# Tuning a minibinder against a condensin subunit domain protein

The starting design is a helical, 94-residue minibinder that lies against the helices of its target, a Condensin complex subunit 1 C-terminal domain-containing protein from Bilateria.

Target: METWMDGVPLEGKESVCKAEVVPIFVQLLEDEDAEVRANAAGALMFTTITTQGKYAALHSGAIPKLLALVKDSHSKVRLNCIKALTTLSETPEGRKVLLPDVNLIQECLSDSNEAVSRAAAIAVQVIQWKP

Starting binder: MDIDRLIKKFEKRIERYKKRLKRLIKEYPHDEEFRPKVERVLKRLDRIIERTKNSDRGSLFSFLAMVLALLIVAVEIAKNNDKESLKRAVDLMD

Co-folded model of the target and the binder:
């Protein structure tokens, strides 16, 4: 028995909070409601700004689920997912996981939504970045 | 996973992070635009949360999750005095 409150001290432990909530965000990516999917992808986009958030998302298996949504019928879902994949690709581990499937992001270069198309172009550059 | 229980947990966590952020930004080296912008965003989020409480439980939960994610990042950035990440997070709020 582990309670979320017991394992998440308030001060100086933001990384523990991210580890506890990120799996919930990843689960919400599969919700029937596009607004819920968009918000979940947005939450992952925010939490992956920091290095700790990037690794929490990687360890929760976020990448395969975000990839499944880059062709979602709703442009906000597609946009937020591509942006979250971009921040995850700022790590070598994220690039390694994403590079085999970069063609899925390349297909979004022709997305009818201009914001999605531009986000996809940035994502491809980051995913393919060679130090 | 009981969605009402998660909503309560997220609401409590959000309030704690808001208080911590407000304390941290009082001690933050002043950027003349930063503190007022954070205060305005926090008030806007409070209003949106109140309106969303009349929506279905899934929509409320997903919005609270996004707000909590934002606040966690903002507190971490404020603790580290990381101006670039802070601008990035604030831009995402808009």
């Amino acid at each position: 028995m582990e309670t979320w409150m017991d394992g998440v001290p308030l001060e100086g432990k933001e990384s523990v909070c991210k580890a506890e909530v990120v799996p919930i965000f990843v689960q919400l990516l599969e919700d029937e409601d596009a607004e819920v999917r968009a918000n979940a992808a947005g939450a992952l986009m925010f939490t992956t700004i920091t290095t700790q958030g990037k690794y929490a998302a990687l360890h929760s298996g976020a990448i395969p689920k975000l990839l499944a949504l880059v062709k979602d019928s709703h442009s906000k879902v597609r946009l937020n997912c591509i942006k979250a994949l971009t921040t995850l690709s700022e790590t070598p581990e994220g690039r390694k996981v994403l590079l085999p499937d970069v063609n899925l992001i390349q297909e979004c270069l022709s997305d009818s939504n201009e914001a999605v198309s531009r986000a996809a172009a940035i994502a491809v550059q980051v995913i393919q970045w060679k130090p | 996973m009981d969605i009402d229980r998660l909503i309560k947990k997220f609401e409590k966590r959000i309030e704690r992070y808001k208080k911590r952020l407000k304390r941290l930004i009082k001690e933050y080296p002043h950027d003349e635009e930063f503190r007022p912008k954070v205060e305005r965003v926090l008030k806007r989020l409070d209003r949106i949360i109140e309106r969303t409480k009349n929506s279905d439980r899934g929509s409320l939960f997903s919005f609270l999750a996004m707000v909590l994610a934002l606040l966690i990042v903002a507190v971490e950035i404020a603790k580290n005095n990381d101006k670039e990440s802070l601008k990035r997070a604030v831009d995402l709020m808009d």

The binder's helix 3 crosses a hydrophobic patch around target Phe25 and Phe46, helix 1 meets the target's N-terminal region, and helix 4 reaches target Met45 and Ile49. All structures and outcomes here are computed, not measured. Each mutant is compared with the parent sequence, the best design up to that point.

## S59I

What happens when Ser59 in helix 3 becomes isoleucine? Predicted binding is far stronger, and S59I is carried forward. Serine only grazes target Asp33 and Glu35, whereas isoleucine rests against both. Binder Asp56 also loses its close approach to target Asp33, so better packing and less charge repulsion may both contribute.

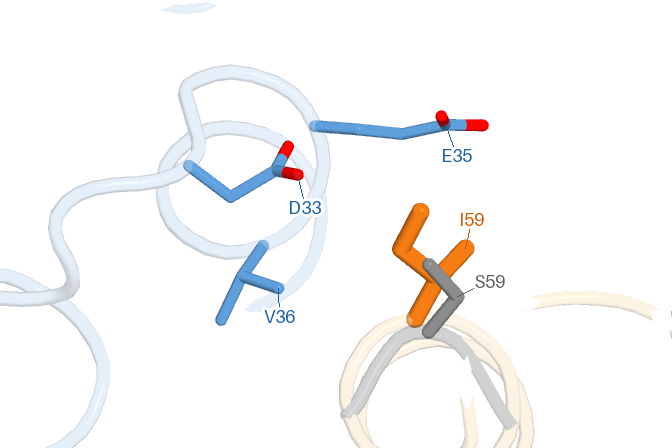
S59I with target Asp33, Glu35 and Val36, showing the old side chain in gray, the new in orange and the target in blue. Here and below, any dashes link polar atoms that lie close in one sampled model; a bond that most other predictions lack is treated as absent in the text.

## R88Q

Can glutamine stand in for Arg88 in helix 4? This mutant is predicted to bind worse and is dropped. Arginine forms a salt bridge with target Glu90, despite the positive target Lys54 nearby. Neutral glutamine merely brushes target Ile49, suggesting that the bridge outweighs the repulsion.

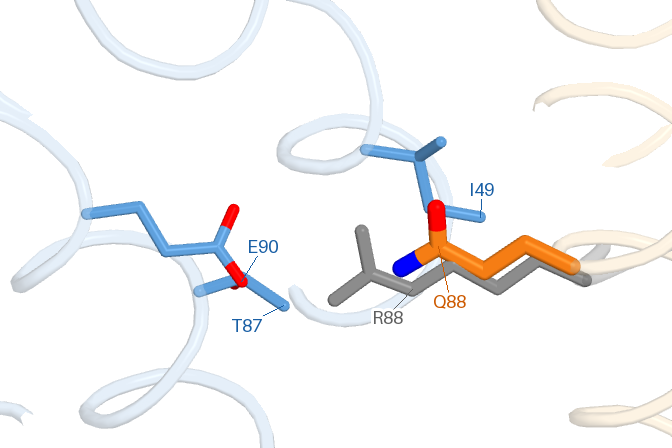
R88Q with target Ile49, Thr87 and Glu90.

## F10L

How does leucine fare in place of Phe10 in helix 1? The mutation is computed to be unfavorable, so phenylalanine stays. The ring lightly touches target Val21 and Ile24, while leucine makes no lasting contact, perhaps for lack of reach.

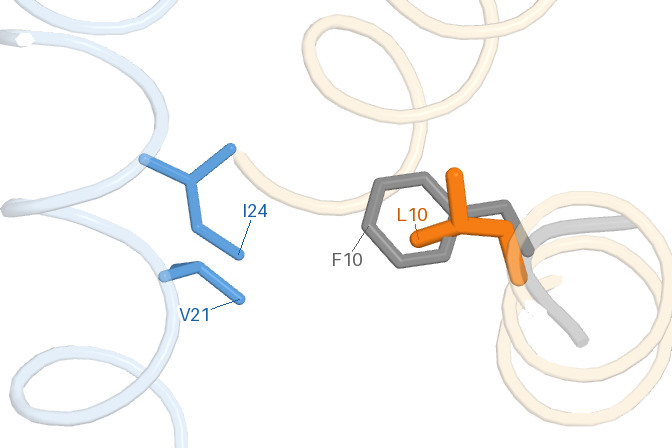
F10L with target Val21 and Ile24.

## I59Y

Would tyrosine suit position 59? Predicted binding is weaker, and Ile59 remains. Tyrosine keeps the contact with target Glu35 but loses Asp33. Its bulky ring may fit here less well than a compact, branched side chain.

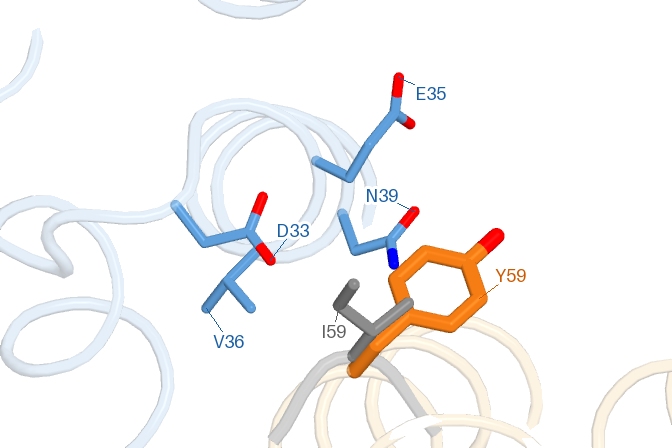
I59Y with target Asp33, Glu35, Val36 and Asn39.

## G58R

What if the neighboring Gly58 becomes arginine? The mutant is predicted to bind more tightly and becomes the parent sequence. Glycine scarcely reaches target Val36, but arginine forms a salt bridge with target Asp31. A positive charge plausibly complements this acidic loop.

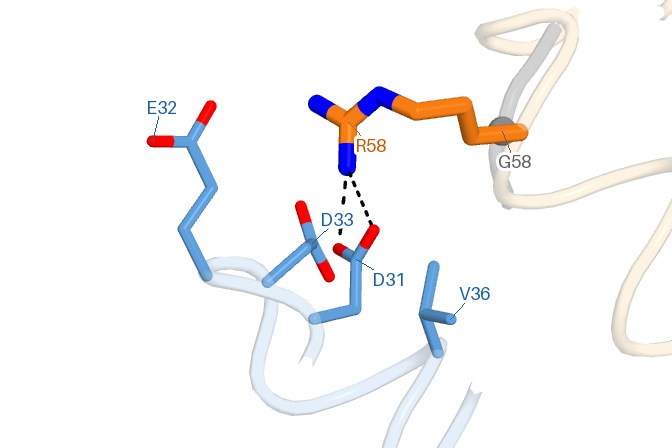
G58R with target Asp31, Glu32, Asp33 and Val36.

## D2N

Does swapping Asp2 for neutral asparagine matter? Predicted binding is essentially unchanged, and the parent sequence stands. Neither side chain in this N-terminal loop engages the target steadily.

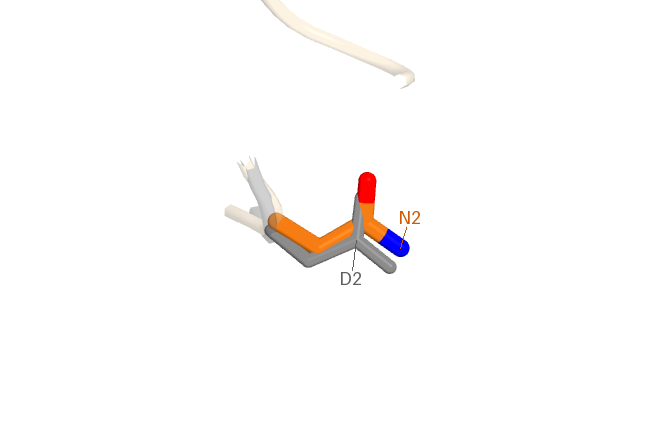
D2N, with no target residue near enough to draw.

## I59V

How does trimming Ile59 to valine turn out? It is predicted to be tolerated, with no real gain, so isoleucine stays. Valine holds target Glu35 and loses Asp33, just as tyrosine does. Shape therefore seems a better explanation for tyrosine's result than that lost contact.

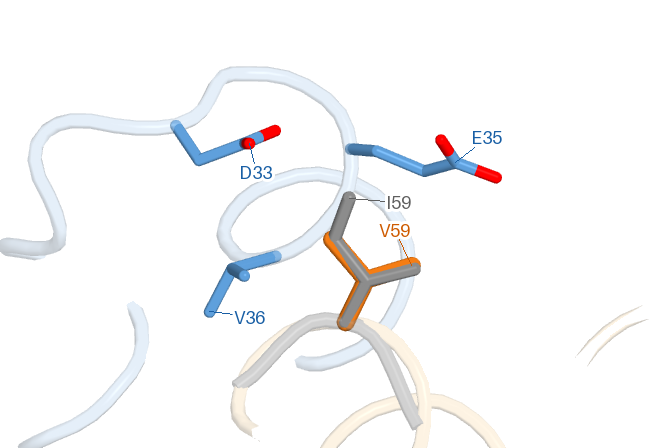
I59V with target Asp33, Glu35 and Val36.

## F63M

What does methionine do in place of Phe63 in helix 3? The change is predicted to be advantageous and joins the parent sequence. Both residues only skim target Asn39. Binder Arg20 gains a contact with target Gly12 elsewhere, but the contacts offer no clear explanation.

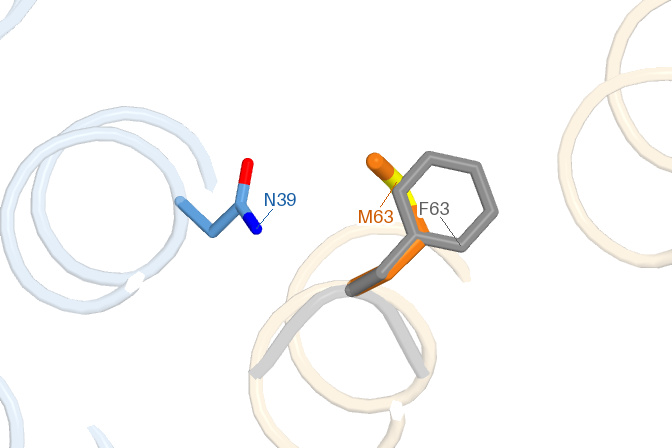
F63M with target Asn39.

## R20K

Is lysine interchangeable with Arg20 in helix 1? Predicted binding is about the same, and arginine is retained. Arginine hydrogen-bonds to the backbone of target Glu11, touches Gly12 and pairs with Glu14, while lysine simply lies against Glu11. Those polar links apparently add little.

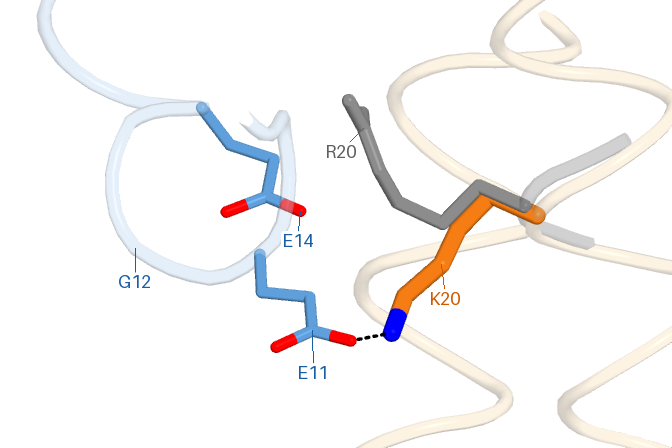
R20K with target Glu11, Gly12 and Glu14.

## R88A

What follows from shortening Arg88 to alanine? This mutant is predicted to bind more weakly and is set aside. Like glutamine, alanine gives up the salt bridge to target Glu90 and hardly meets target Ile49. Contacts along binder helix 1 also shift, but the missing bridge is the likelier cause.

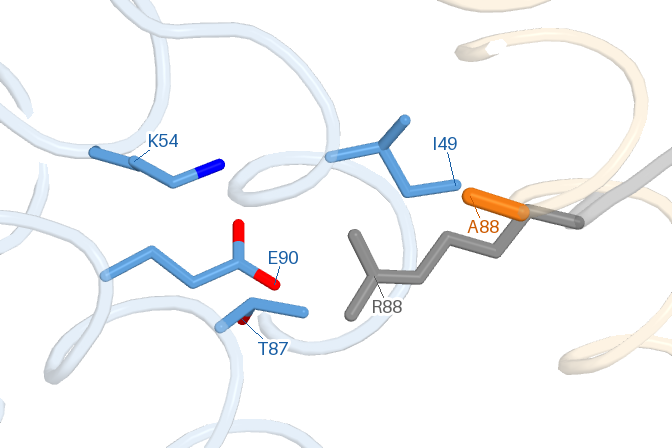
R88A with target Ile49, Lys54, Thr87 and Glu90.

## A69V

How would valine do at Ala69, midway along helix 3? It is computed to be unfavorable, so alanine stays. Alanine nestles against target Phe25 and Ala43. Valine keeps Phe25 but trades Ala43 for Phe46 and Thr47, while binder Val73 loses target Thr47. The added bulk probably disturbs a close fit.

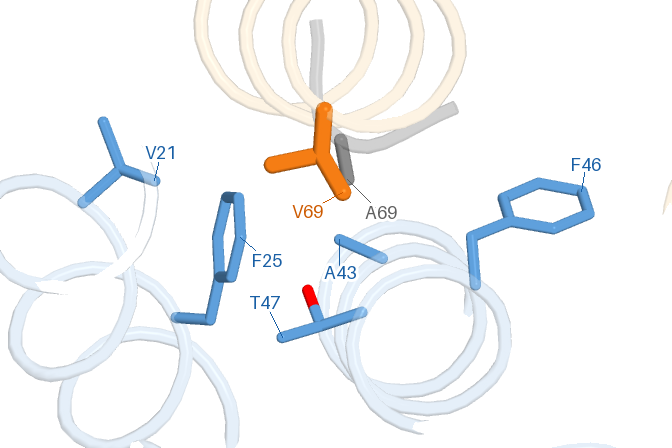
A69V with target Phe25, Ala43, Phe46 and Thr47.

## E76M

What if Glu76, farther along helix 3, becomes methionine? Predicted binding is far weaker, and glutamate is kept. It forms a salt bridge with target Lys18 and a hydrogen bond with target Thr50. Methionine leans on target Glu14 and Lys18 but supplies neither interaction, which likely explains the loss.

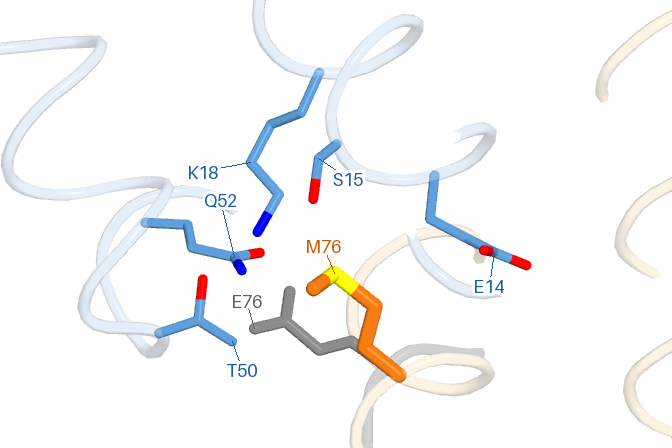
E76M with target Glu14, Lys18 and Thr50.

## F10L again

How does F10L behave in the current parent sequence? It is again predicted to bind worse and is not adopted. Phe10 now sits firmly against target Val21 and Ile24, whereas leucine meets target Met5 instead. The ring appears better suited to that hydrophobic pair.

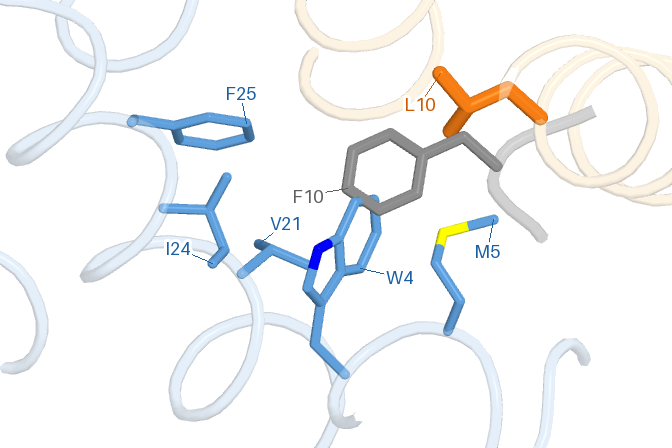
F10L with target Trp4, Met5, Val21 and Ile24.

## R88K

And lysine at position 88? Predicted binding hardly changes, so Arg88 stays. Lysine preserves the salt bridge to target Glu90, remains near target Lys54 and adds packing against target Ile49. Set beside glutamine and alanine, this suggests that positive charge is what counts.

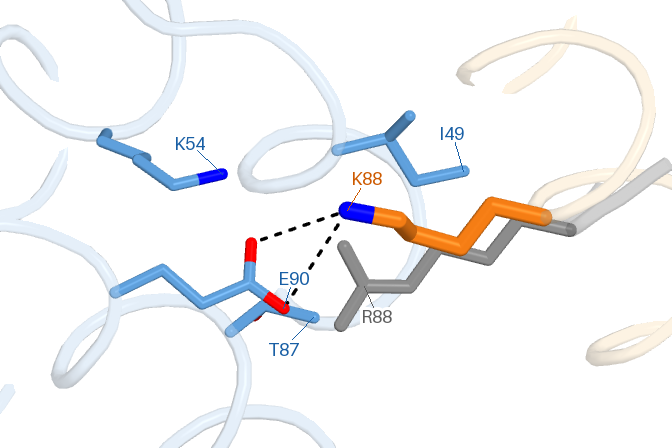
R88K with target Ile49, Lys54, Thr87 and Glu90.

## R13L

What comes of replacing Arg13 in helix 1 with leucine? The mutant is predicted to bind about equally well and is not carried forward. Arginine contacts target Leu10 and pairs with target Glu20. Leucine instead settles against target Trp4, as does binder Lys9, possibly offsetting those losses.

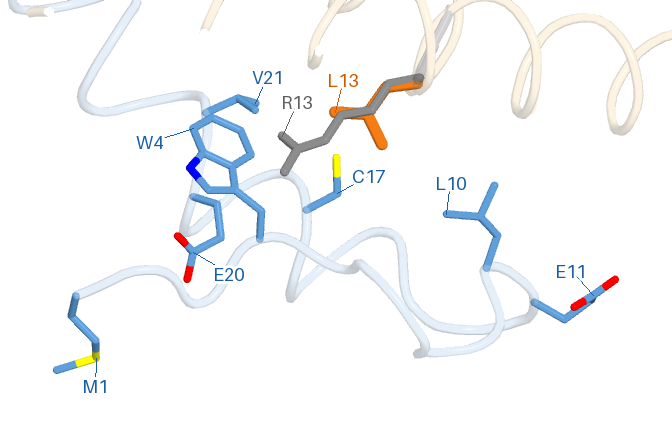
R13L with target Trp4, Leu10 and Glu20.

## S62F

How does phenylalanine fare at Ser62 in helix 3? It is predicted to be severely damaging, and serine stays. Serine fits against target Val36 and Asn39 and hydrogen-bonds to the latter. The mutant cannot be placed reliably on the target, so its contacts are unknown, though crowding by the ring is plausible.

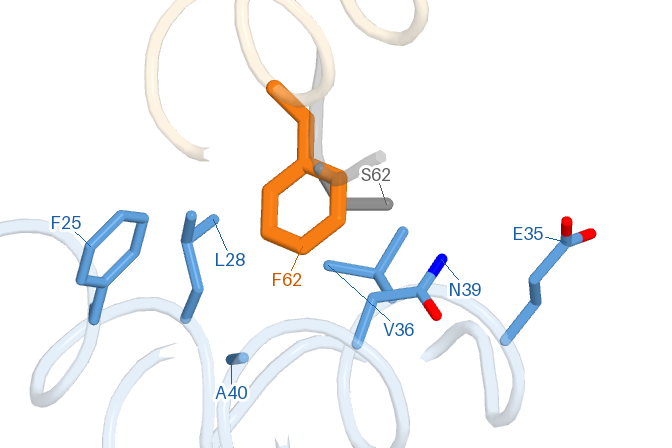
S62F with target Phe25, Leu28, Val36 and Asn39.

## S59I+G58R+F63M

The best design carries S59I+G58R+F63M. It is predicted to bind far better than the starting design, with a confidently modeled interface.

Final binder: MDIDRLIKKFEKRIERYKKRLKRLIKEYPHDEEFRPKVERVLKRLDRIIERTKNSDRRILFSMLAMVLALLIVAVEIAKNNDKESLKRAVDLMD

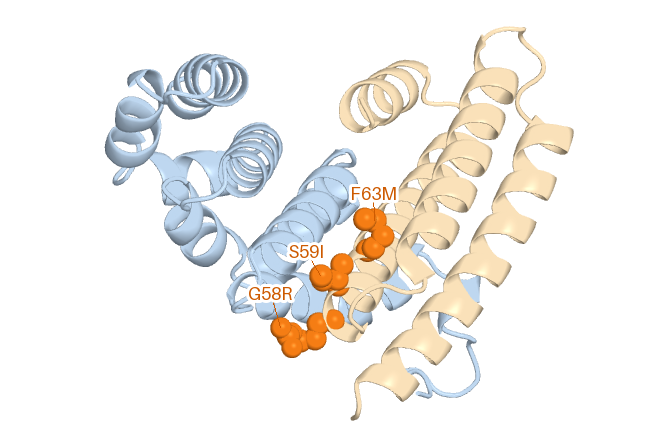
The final complex, with the target pale blue, the binder pale orange and the side chains of S59I+G58R+F63M as orange spheres.

## What the target wants

The modeled interface centers on binder helix 3, where Ala65, Met66, Ala69 and Leu70 cover the patch around target Phe25 and Phe46. Around it, the predictions favor complementary charges: binder Arg58 for target Asp31, binder Glu76 for target Lys18, and arginine or lysine at binder position 88 for target Glu90.

They also favor a binder with isoleucine or valine at 59, phenylalanine at 10 and, for unclear reasons, methionine at 63. Positions 2, 13 and 20 tolerate the substitutions tried, so not every salt bridge appears essential. The predictions argue against enlarging Ala69, neutralizing position 88 and, above all, putting a bulky ring at Ser62 or a nonpolar side chain at Glu76.